# Side-chain changes in a minibinder against a carrier domain-containing protein

The target was a carrier domain-containing protein from Actinomycetes.

Target sequence, possibly a single domain: MMAIERLCELPPAERRAGLEDLVVAEFKTTLMMADDEDLPFDMSYFELGFTSLGITEVKERLETQLGRSVSTNVLFNSPTMERLIAYLADEVLADIFGSMPVDERDTSP

Starting binder sequence: SLLNKLSPEGQKIAKDMVKAFKILERTPDEDLFYNLVKDLVERIGKLIRESGDYGAYEINKKILLKETGIDLDEAIKKYLEKLKNQ

In silico complex, binder last:
């Protein structure tokens, strides 16, 4: 089952935490981190040792899990997990989080 | 093989380079191109300065051409043109 389907099955109040868990898991997989290692949400992941290729791999896996495009610009120019998670919740998955309902806006150009 | 002519760090850079450009072939994205090429150029430059592996660029160029058909000189020229226009 795709991660976006799992997020939709969660109560709305739990979806942000589910998204955070997904993102953390993808970053830990890329660095082969132990489960008990902390990833600071407010520190640049390039300062944590991620390469541009590694971040590209996270992007591809997130896109597969969510079935949606993820902005390269956000990943490289706002390079913290907290900003990525906020971007995903507020823009990429706005319809799931109720921020910007896609169906009600389909008449916009 | 050409990889065996590189130091261990040089081999890692070459493998990452091939993988990056294969991703770029399937994902045409100018921002991704810029960031991947920037990182690779910085890593090759650092390798040359710190280890004296001055042949690393030419070996990487041959590897990339063989594995992807991409000319590394042209990729870097495109990156520099993008940087100049920003």
């Amino acid at each position: 089952m795709m991660a976006i389907e799992r997020l939709c099955e969660l109560p709305p109040a739990e979806r942000r935490a589910g998204l955070e868990d997904l993102v953390v898991a993808e970053f830990k997989t890329t660095l082969m981190m132990a489960d008990d290692e902390d990833l600071p949400f407010d520190m640049s992941y390039f300062e944590l040792g991620f390469t541009s290729l590694g971040i590209t791999e996270v992007k591809e896996r997130l896109e597969t899990q969510l079935g949606r495009s993820v902005s390269t610009n956000v990943l490289f120019n706002s390079p913290t997990m907290e900003r990525l998670i906020a971007y995903l919740a507020d823009e990429v998955l706005a319809d799931i989080f109720g921020s910007m309902p896609v169906d009600e806006r389909d008449t916009s150009p | 093989s050409l990889l065996n002519k590189l130091s261990p760090e040089g081999q890692k850079i070459a493998k990452d380079m091939v993988k990056a450009f294969k991703i770029l072939e399937r994902t045409p994205d100018e921002d991704l191109f810029y960031n991947l090429v920037k990182d690779l150029v910085e890593r090759i430059g650092k390798l040359i300065r710190e280890s004296g592996d001055y042949g690393a660029y030419e070996i990487n160029k041959k590897i990339l051409l063989k594995e992807t058909g991409i000319d590394l000189d042209e990729a870097i020229k495109k990156y520099l043109e993008k940087l100049k226009n920003q």

All structures and changes in binding described here were predicted by computation, and none was measured.

## Helix 1, helix 2 and the loop between them

The first variant, Arg26→Lys in binder helix 1, scored below the starting design, which remained the reference. Arg26 had formed a salt bridge with target Glu60. Lysine keeps the charge but has less reach and fewer hydrogen-bond donors, which may have mattered, although the variant could not be placed reliably on the target.

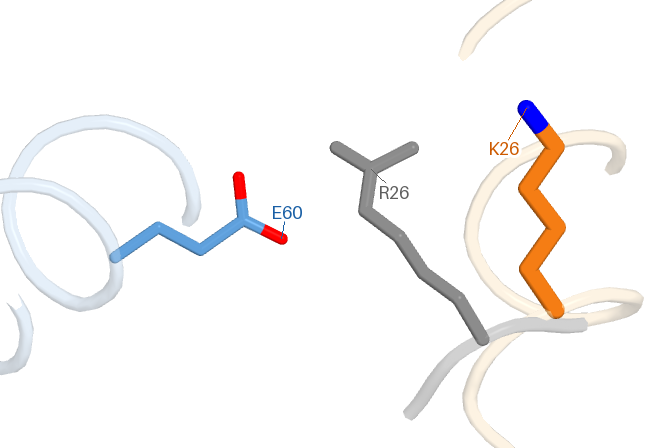
Arg26→Lys beside target Glu60, with the old side chain gray, the new one orange and the target blue. Here and below, any dashes link polar atoms that lie close in one sampled model; only those that persist from model to model count as bonds in the text.

Lys19→Leu/Ala20→Gly/Leu32→Phe/Asp39→Asn was predicted to impair binding severely. In binder helix 1, Lys19 had touched target Leu53 and paired with Glu57, while Ala20 had grazed Leu53. In helix 2, Leu32 had rested against target Thr56, Thr72 and Phe76, and Asp39 had hydrogen-bonded to the backbone of target Ser52. With no dependable complex, lost charges, added bulk and a helix-loosening glycine were all possible causes.

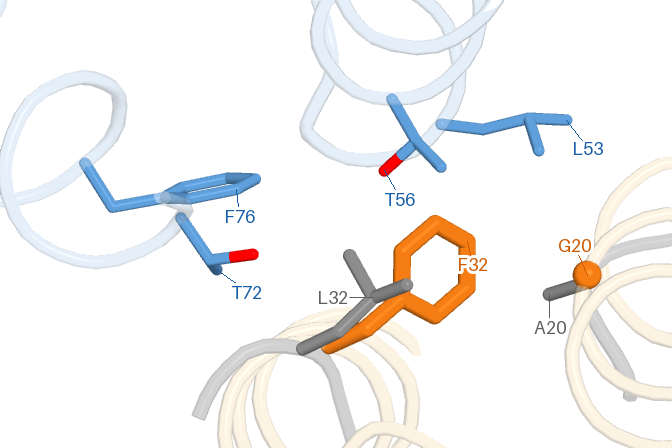
Leu32→Phe and Ala20→Gly, overlaid on the reference pose, with target Leu53, Thr56, Thr72 and Phe76.

Asp16→Leu/Asp29→Leu/Asn35→Asp/Asp39→Ile scored far below the reference. Binder Asp16 in helix 1 had contacted target Leu53, Asp29 in the loop had hydrogen-bonded to target Thr72, and Asn35 in helix 2 had leaned on target Phe76. The new arrangement was uncertain, but hydrocarbon side chains at 29 and 39 cannot replace aspartate's hydrogen bonds, a plausible cost.

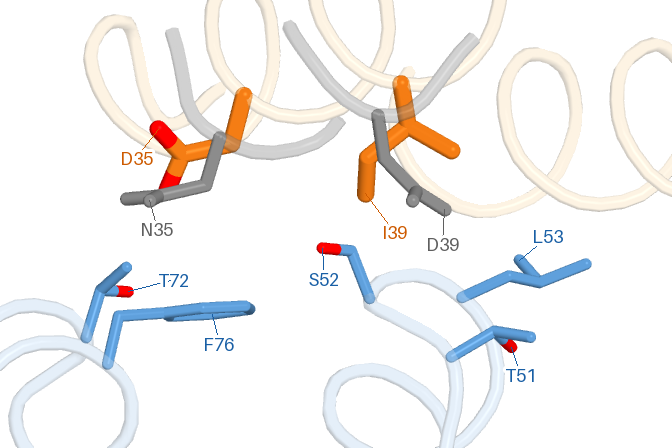
Asp39→Ile and Asn35→Asp, overlaid on the reference pose, near target Ser52, Leu53 and Phe76.

## Helix 2 opposite target Thr72 and Phe76

Asp31→Glu/Leu32→Asn underperformed heavily in silico and gave no trustworthy bound structure. Binder Asp31 had only brushed target Thr72, whereas Leu32 had sat among the target's threonines and Phe76. Losing that nonpolar contact may have hurt in this setting, though the pair did not separate the two effects.

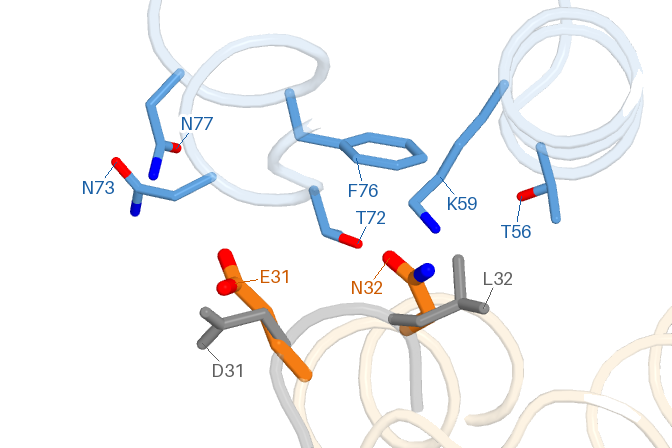
Leu32→Asn and Asp31→Glu, overlaid on the reference pose, near target Thr56, Thr72, Asn73 and Phe76.

On its own, Leu32→Glu was computed to be strongly unfavorable. No reliable contacts emerged, but a carboxylate in leucine's place would probably have to shed water beside target Phe76 without a compensating charge.

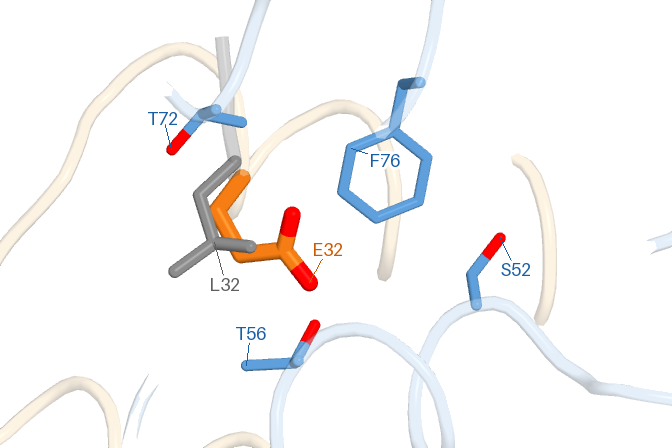
Leu32→Glu, overlaid on the reference pose, with target Ser52, Thr56, Thr72 and Phe76.

Leu32→Asn/Leu80→Glu scored far below the reference, and its placement was unresolved. Binder Leu80, in helix 4, had made no lasting contact with the target. Any effect there was presumably indirect and could not be separated from the loss of Leu32.

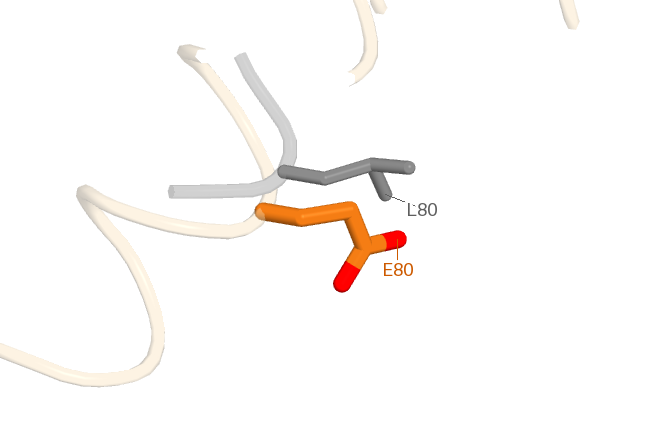
Leu80→Glu, overlaid on the reference pose, with no target residue near enough to draw.

The single change Asn35→Glu was predicted to impair binding. Glutamate still lay against target Phe76, but binder Asp39 lost its hydrogen bond to the backbone of target Ser52. A negative charge is generally a poor partner for an aromatic face and may have shifted the helix.

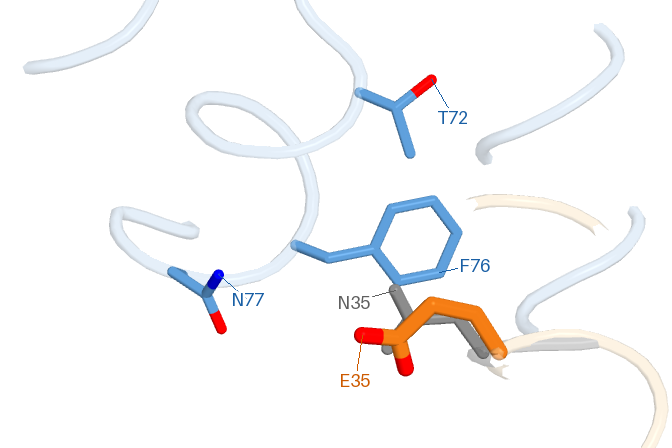
Asn35→Glu with target Thr72, Phe76 and Asn77.

Leu32→Asn/Lys62→Glu underperformed by a wide margin in silico, with no credible complex. Binder Lys62, in helix 3, had lacked any persistent target contact. The recurring element was Asn32, which suggested that it was poorly tolerated in these surroundings, although it had never been tried alone.

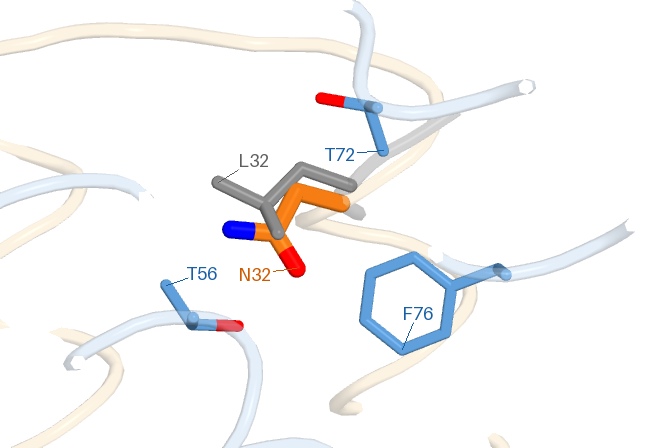
Leu32→Asn, overlaid on the reference pose, with target Thr56, Thr72 and Phe76.

Asp31→Glu/Gly45→Val scored above the reference and replaced it. Where aspartate had scarcely reached target Thr72, binder Glu31 lay against Thr72 and Asn73 and hydrogen-bonded to Asn73 and Asn77. Its extra methylene apparently brought the carboxylate within range of those target amides. Binder Val45, further along helix 2, made no sustained target contact but may have stiffened the helix, so neither change earned sole credit.

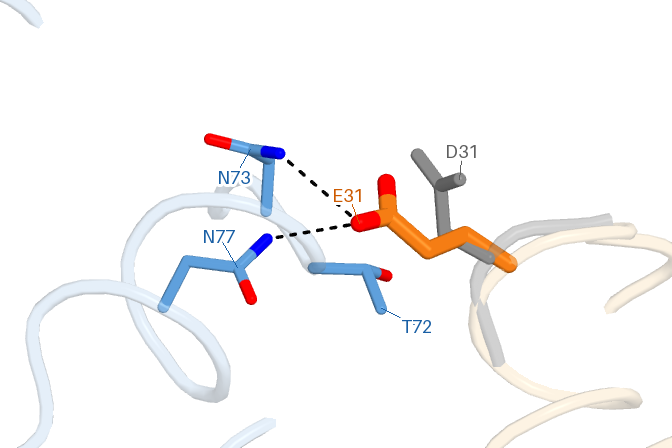
Asp31→Glu with target Thr72, Asn73 and Asn77.

## Around target Leu53, Thr72 and Asn73

Against the new reference, Asp16→Leu/Asp29→Pro was computed to be highly unfavorable. Proline could not reproduce the side-chain hydrogen bond from binder Asp29 to target Thr72, and it may have distorted the loop. Leucine might seem a natural neighbor for target Leu53, but without a reliable complex its role remained unknown.

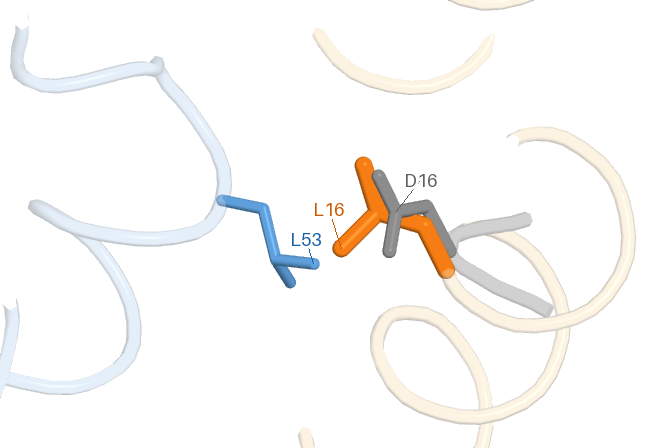
Asp16→Leu, overlaid on the reference pose, beside target Leu53.

A large loss of binding was predicted for Asp16→Trp/Glu31→Leu. Leucine lacked the carboxylate that had bonded to target Asn73 and Asn77, and tryptophan may have crowded target Leu53. Both explanations rested on the old contacts, since the variant's position was uncertain.

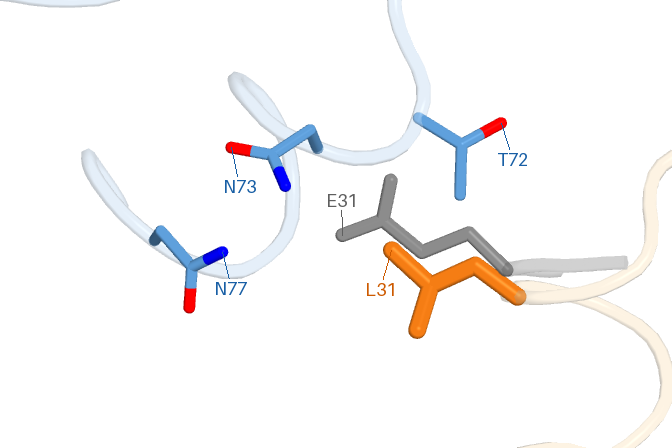
Glu31→Leu with target Thr72, Asn73 and Asn77.

## The surface from target Phe76 to Thr56

Asn35→Ile outperformed the reference in silico and was carried forward with Glu31 and Val45. Isoleucine kept the contact with target Phe76, and its branched hydrocarbon probably suited the ring better than an amide or carboxylate had. The gain came even though binder Glu31 lost its hydrogen bond to target Asn77.

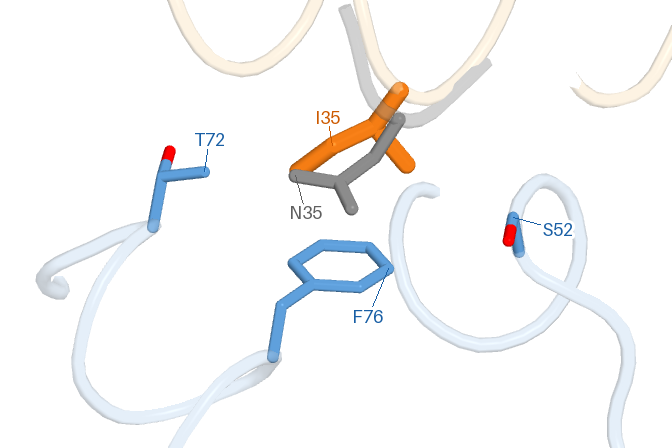
Asn35→Ile with target Ser52, Thr72 and Phe76.

Ile35→Phe/Leu36→Phe scored far below this reference. Binder Phe35 reached target Thr72 as well as Phe76, while its helix 2 neighbor at 36 kept target Ser52 but exchanged Leu53 for Thr56. Binder Glu31 no longer nestled against target Thr72 and Asn73. The larger rings may have displaced the helix, gaining contacts at the expense of others.

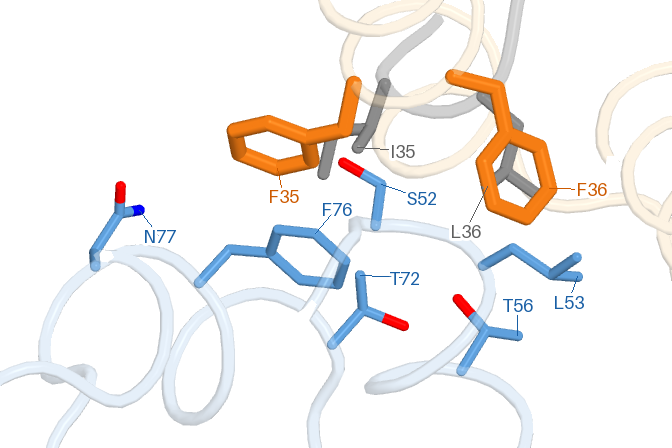
Leu36→Phe and Ile35→Phe near target Ser52, Leu53, Thr56, Thr72 and Phe76.

Arg26→Lys/Ile35→Phe/Ile63→Val/Lys66→Glu was predicted to impair binding greatly. Binder Lys26 only skimmed target Glu60, Phe35 again met target Thr72 and Phe76, and the helix 3 positions 63 and 66 made no regular target contact. Binder Lys19 lost its salt bridge to target Glu57, and Glu31 let go of target Asn73. A new salt bridge from binder Asp29 to target Lys59 evidently did not compensate.

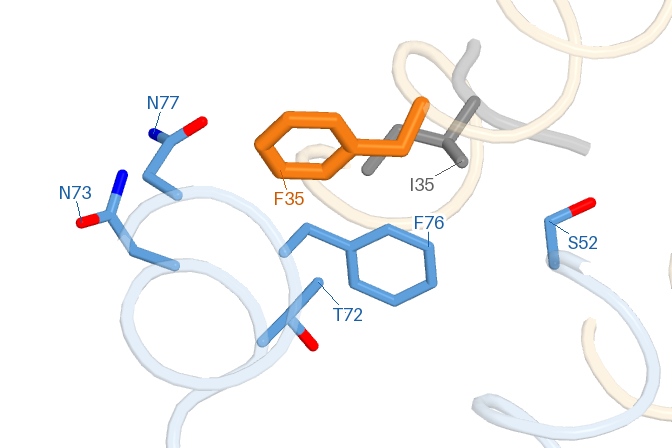
Ile35→Phe with target Ser52, Thr72, Asn73, Phe76 and Asn77.

Asp16→Leu/Arg26→Lys/Glu31→Lys/Ile35→Val underperformed sharply in silico and could not be positioned with confidence. It altered the binder's partners for target Leu53, Glu60, Asn73 and Phe76 at once. The reversed charge at 31 and shorter side chains at 26 and 35 were plausible costs, but none was isolated.

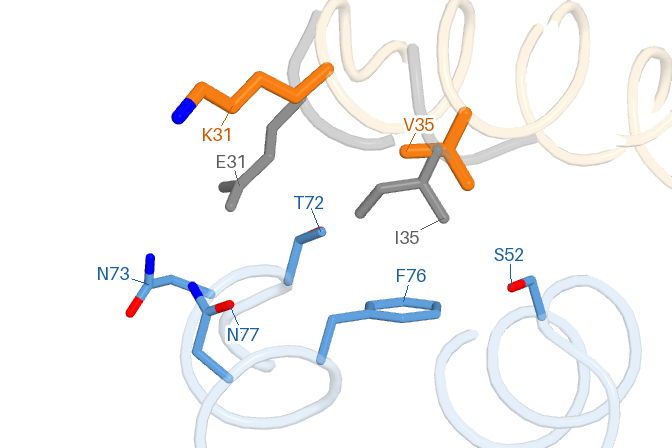
Glu31→Lys and Ile35→Val, overlaid on the reference pose, near target Thr72, Asn73 and Phe76.

Leu32→Asn/Tyr34→Phe/Leu40→Phe/Ile70→Lys was computed to be favorable and became the reference. Binder Asn32 gave up target Phe76, stayed against Thr56 and Thr72, and added a hydrogen bond to Thr56. Binder Asp29 gained a salt bridge to target Lys59, while Lys19 lost contact with target Leu53. The binder's Phe34 and Phe40 in helix 2, and Lys70 in a loop, had no consistent target contacts.

Asn32 had previously appeared only in variants that scored far lower. Here Ile35 may have covered target Phe76 well enough to free position 32 for a polar role, or the accompanying changes may have adjusted the binder's fold. The contacts did not settle which.

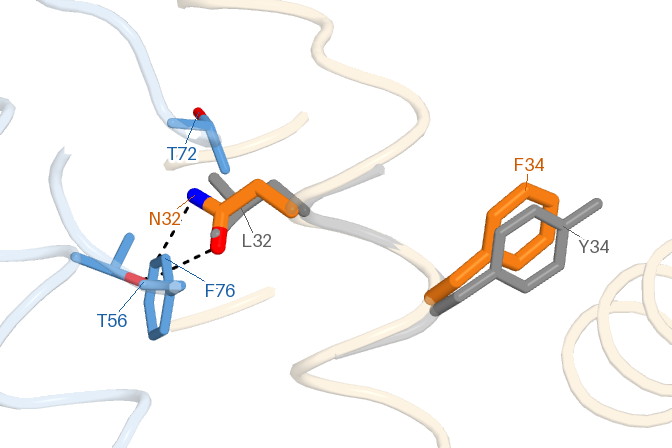
Leu32→Asn and Tyr34→Phe with target Thr56, Thr72 and Phe76.

## The whole interface

The best design carried Asp31→Glu/Leu32→Asn/Tyr34→Phe/Asn35→Ile/Leu40→Phe/Gly45→Val/Ile70→Lys. It scored far above the start, and its interface was predicted with confidence.

Final binder sequence: SLLNKLSPEGQKIAKDMVKAFKILERTPDEENFFILVKDFVERIVKLIRESGDYGAYEINKKILLKETGKDLDEAIKKYLEKLKNQ

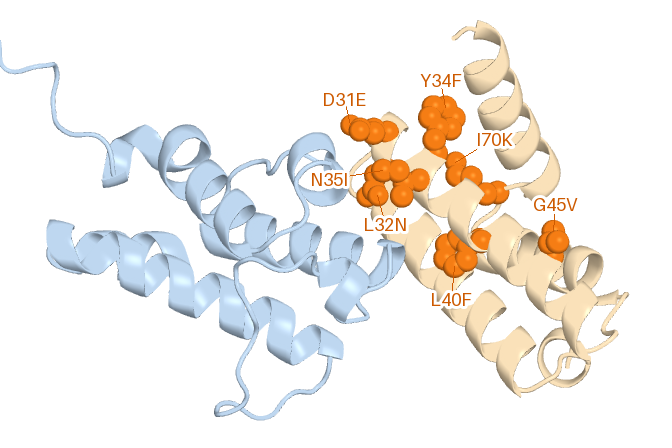
The final complex, with the target pale blue, the binder pale orange and side chains that differ from the start as orange spheres.

Along helix 1 and the loop, the predictions favored designs that kept complementary charges: binder Lys19, Arg26 and Asp29 opposite target Glu57, Glu60 and Lys59, respectively, with Asp29 also bonding to target Thr72. Binder Asp16 stayed beside target Leu53, and Ile23, never varied, lay against target Thr56 and Glu60.

Along helix 2, they favored a glutamate at 31 long enough to reach target Asn73, and an aliphatic isoleucine at 35 against target Phe76, the only gain traced to a single change. Position 32 accommodated leucine or, in the final context, an asparagine bonded to target Thr56. Binder Leu36 covered target Ser52, Leu53 and Thr56, while Asp39 still touched Ser52 without its original hydrogen bond.

The predictions disfavored lysine at 26 and glutamate at 32 or 35, each tested alone. On the weaker evidence of combined changes, they also argued against aromatic bulk at 35 and 36, and against nonpolar replacements for the acidic residues at 16, 29, 31 and 39.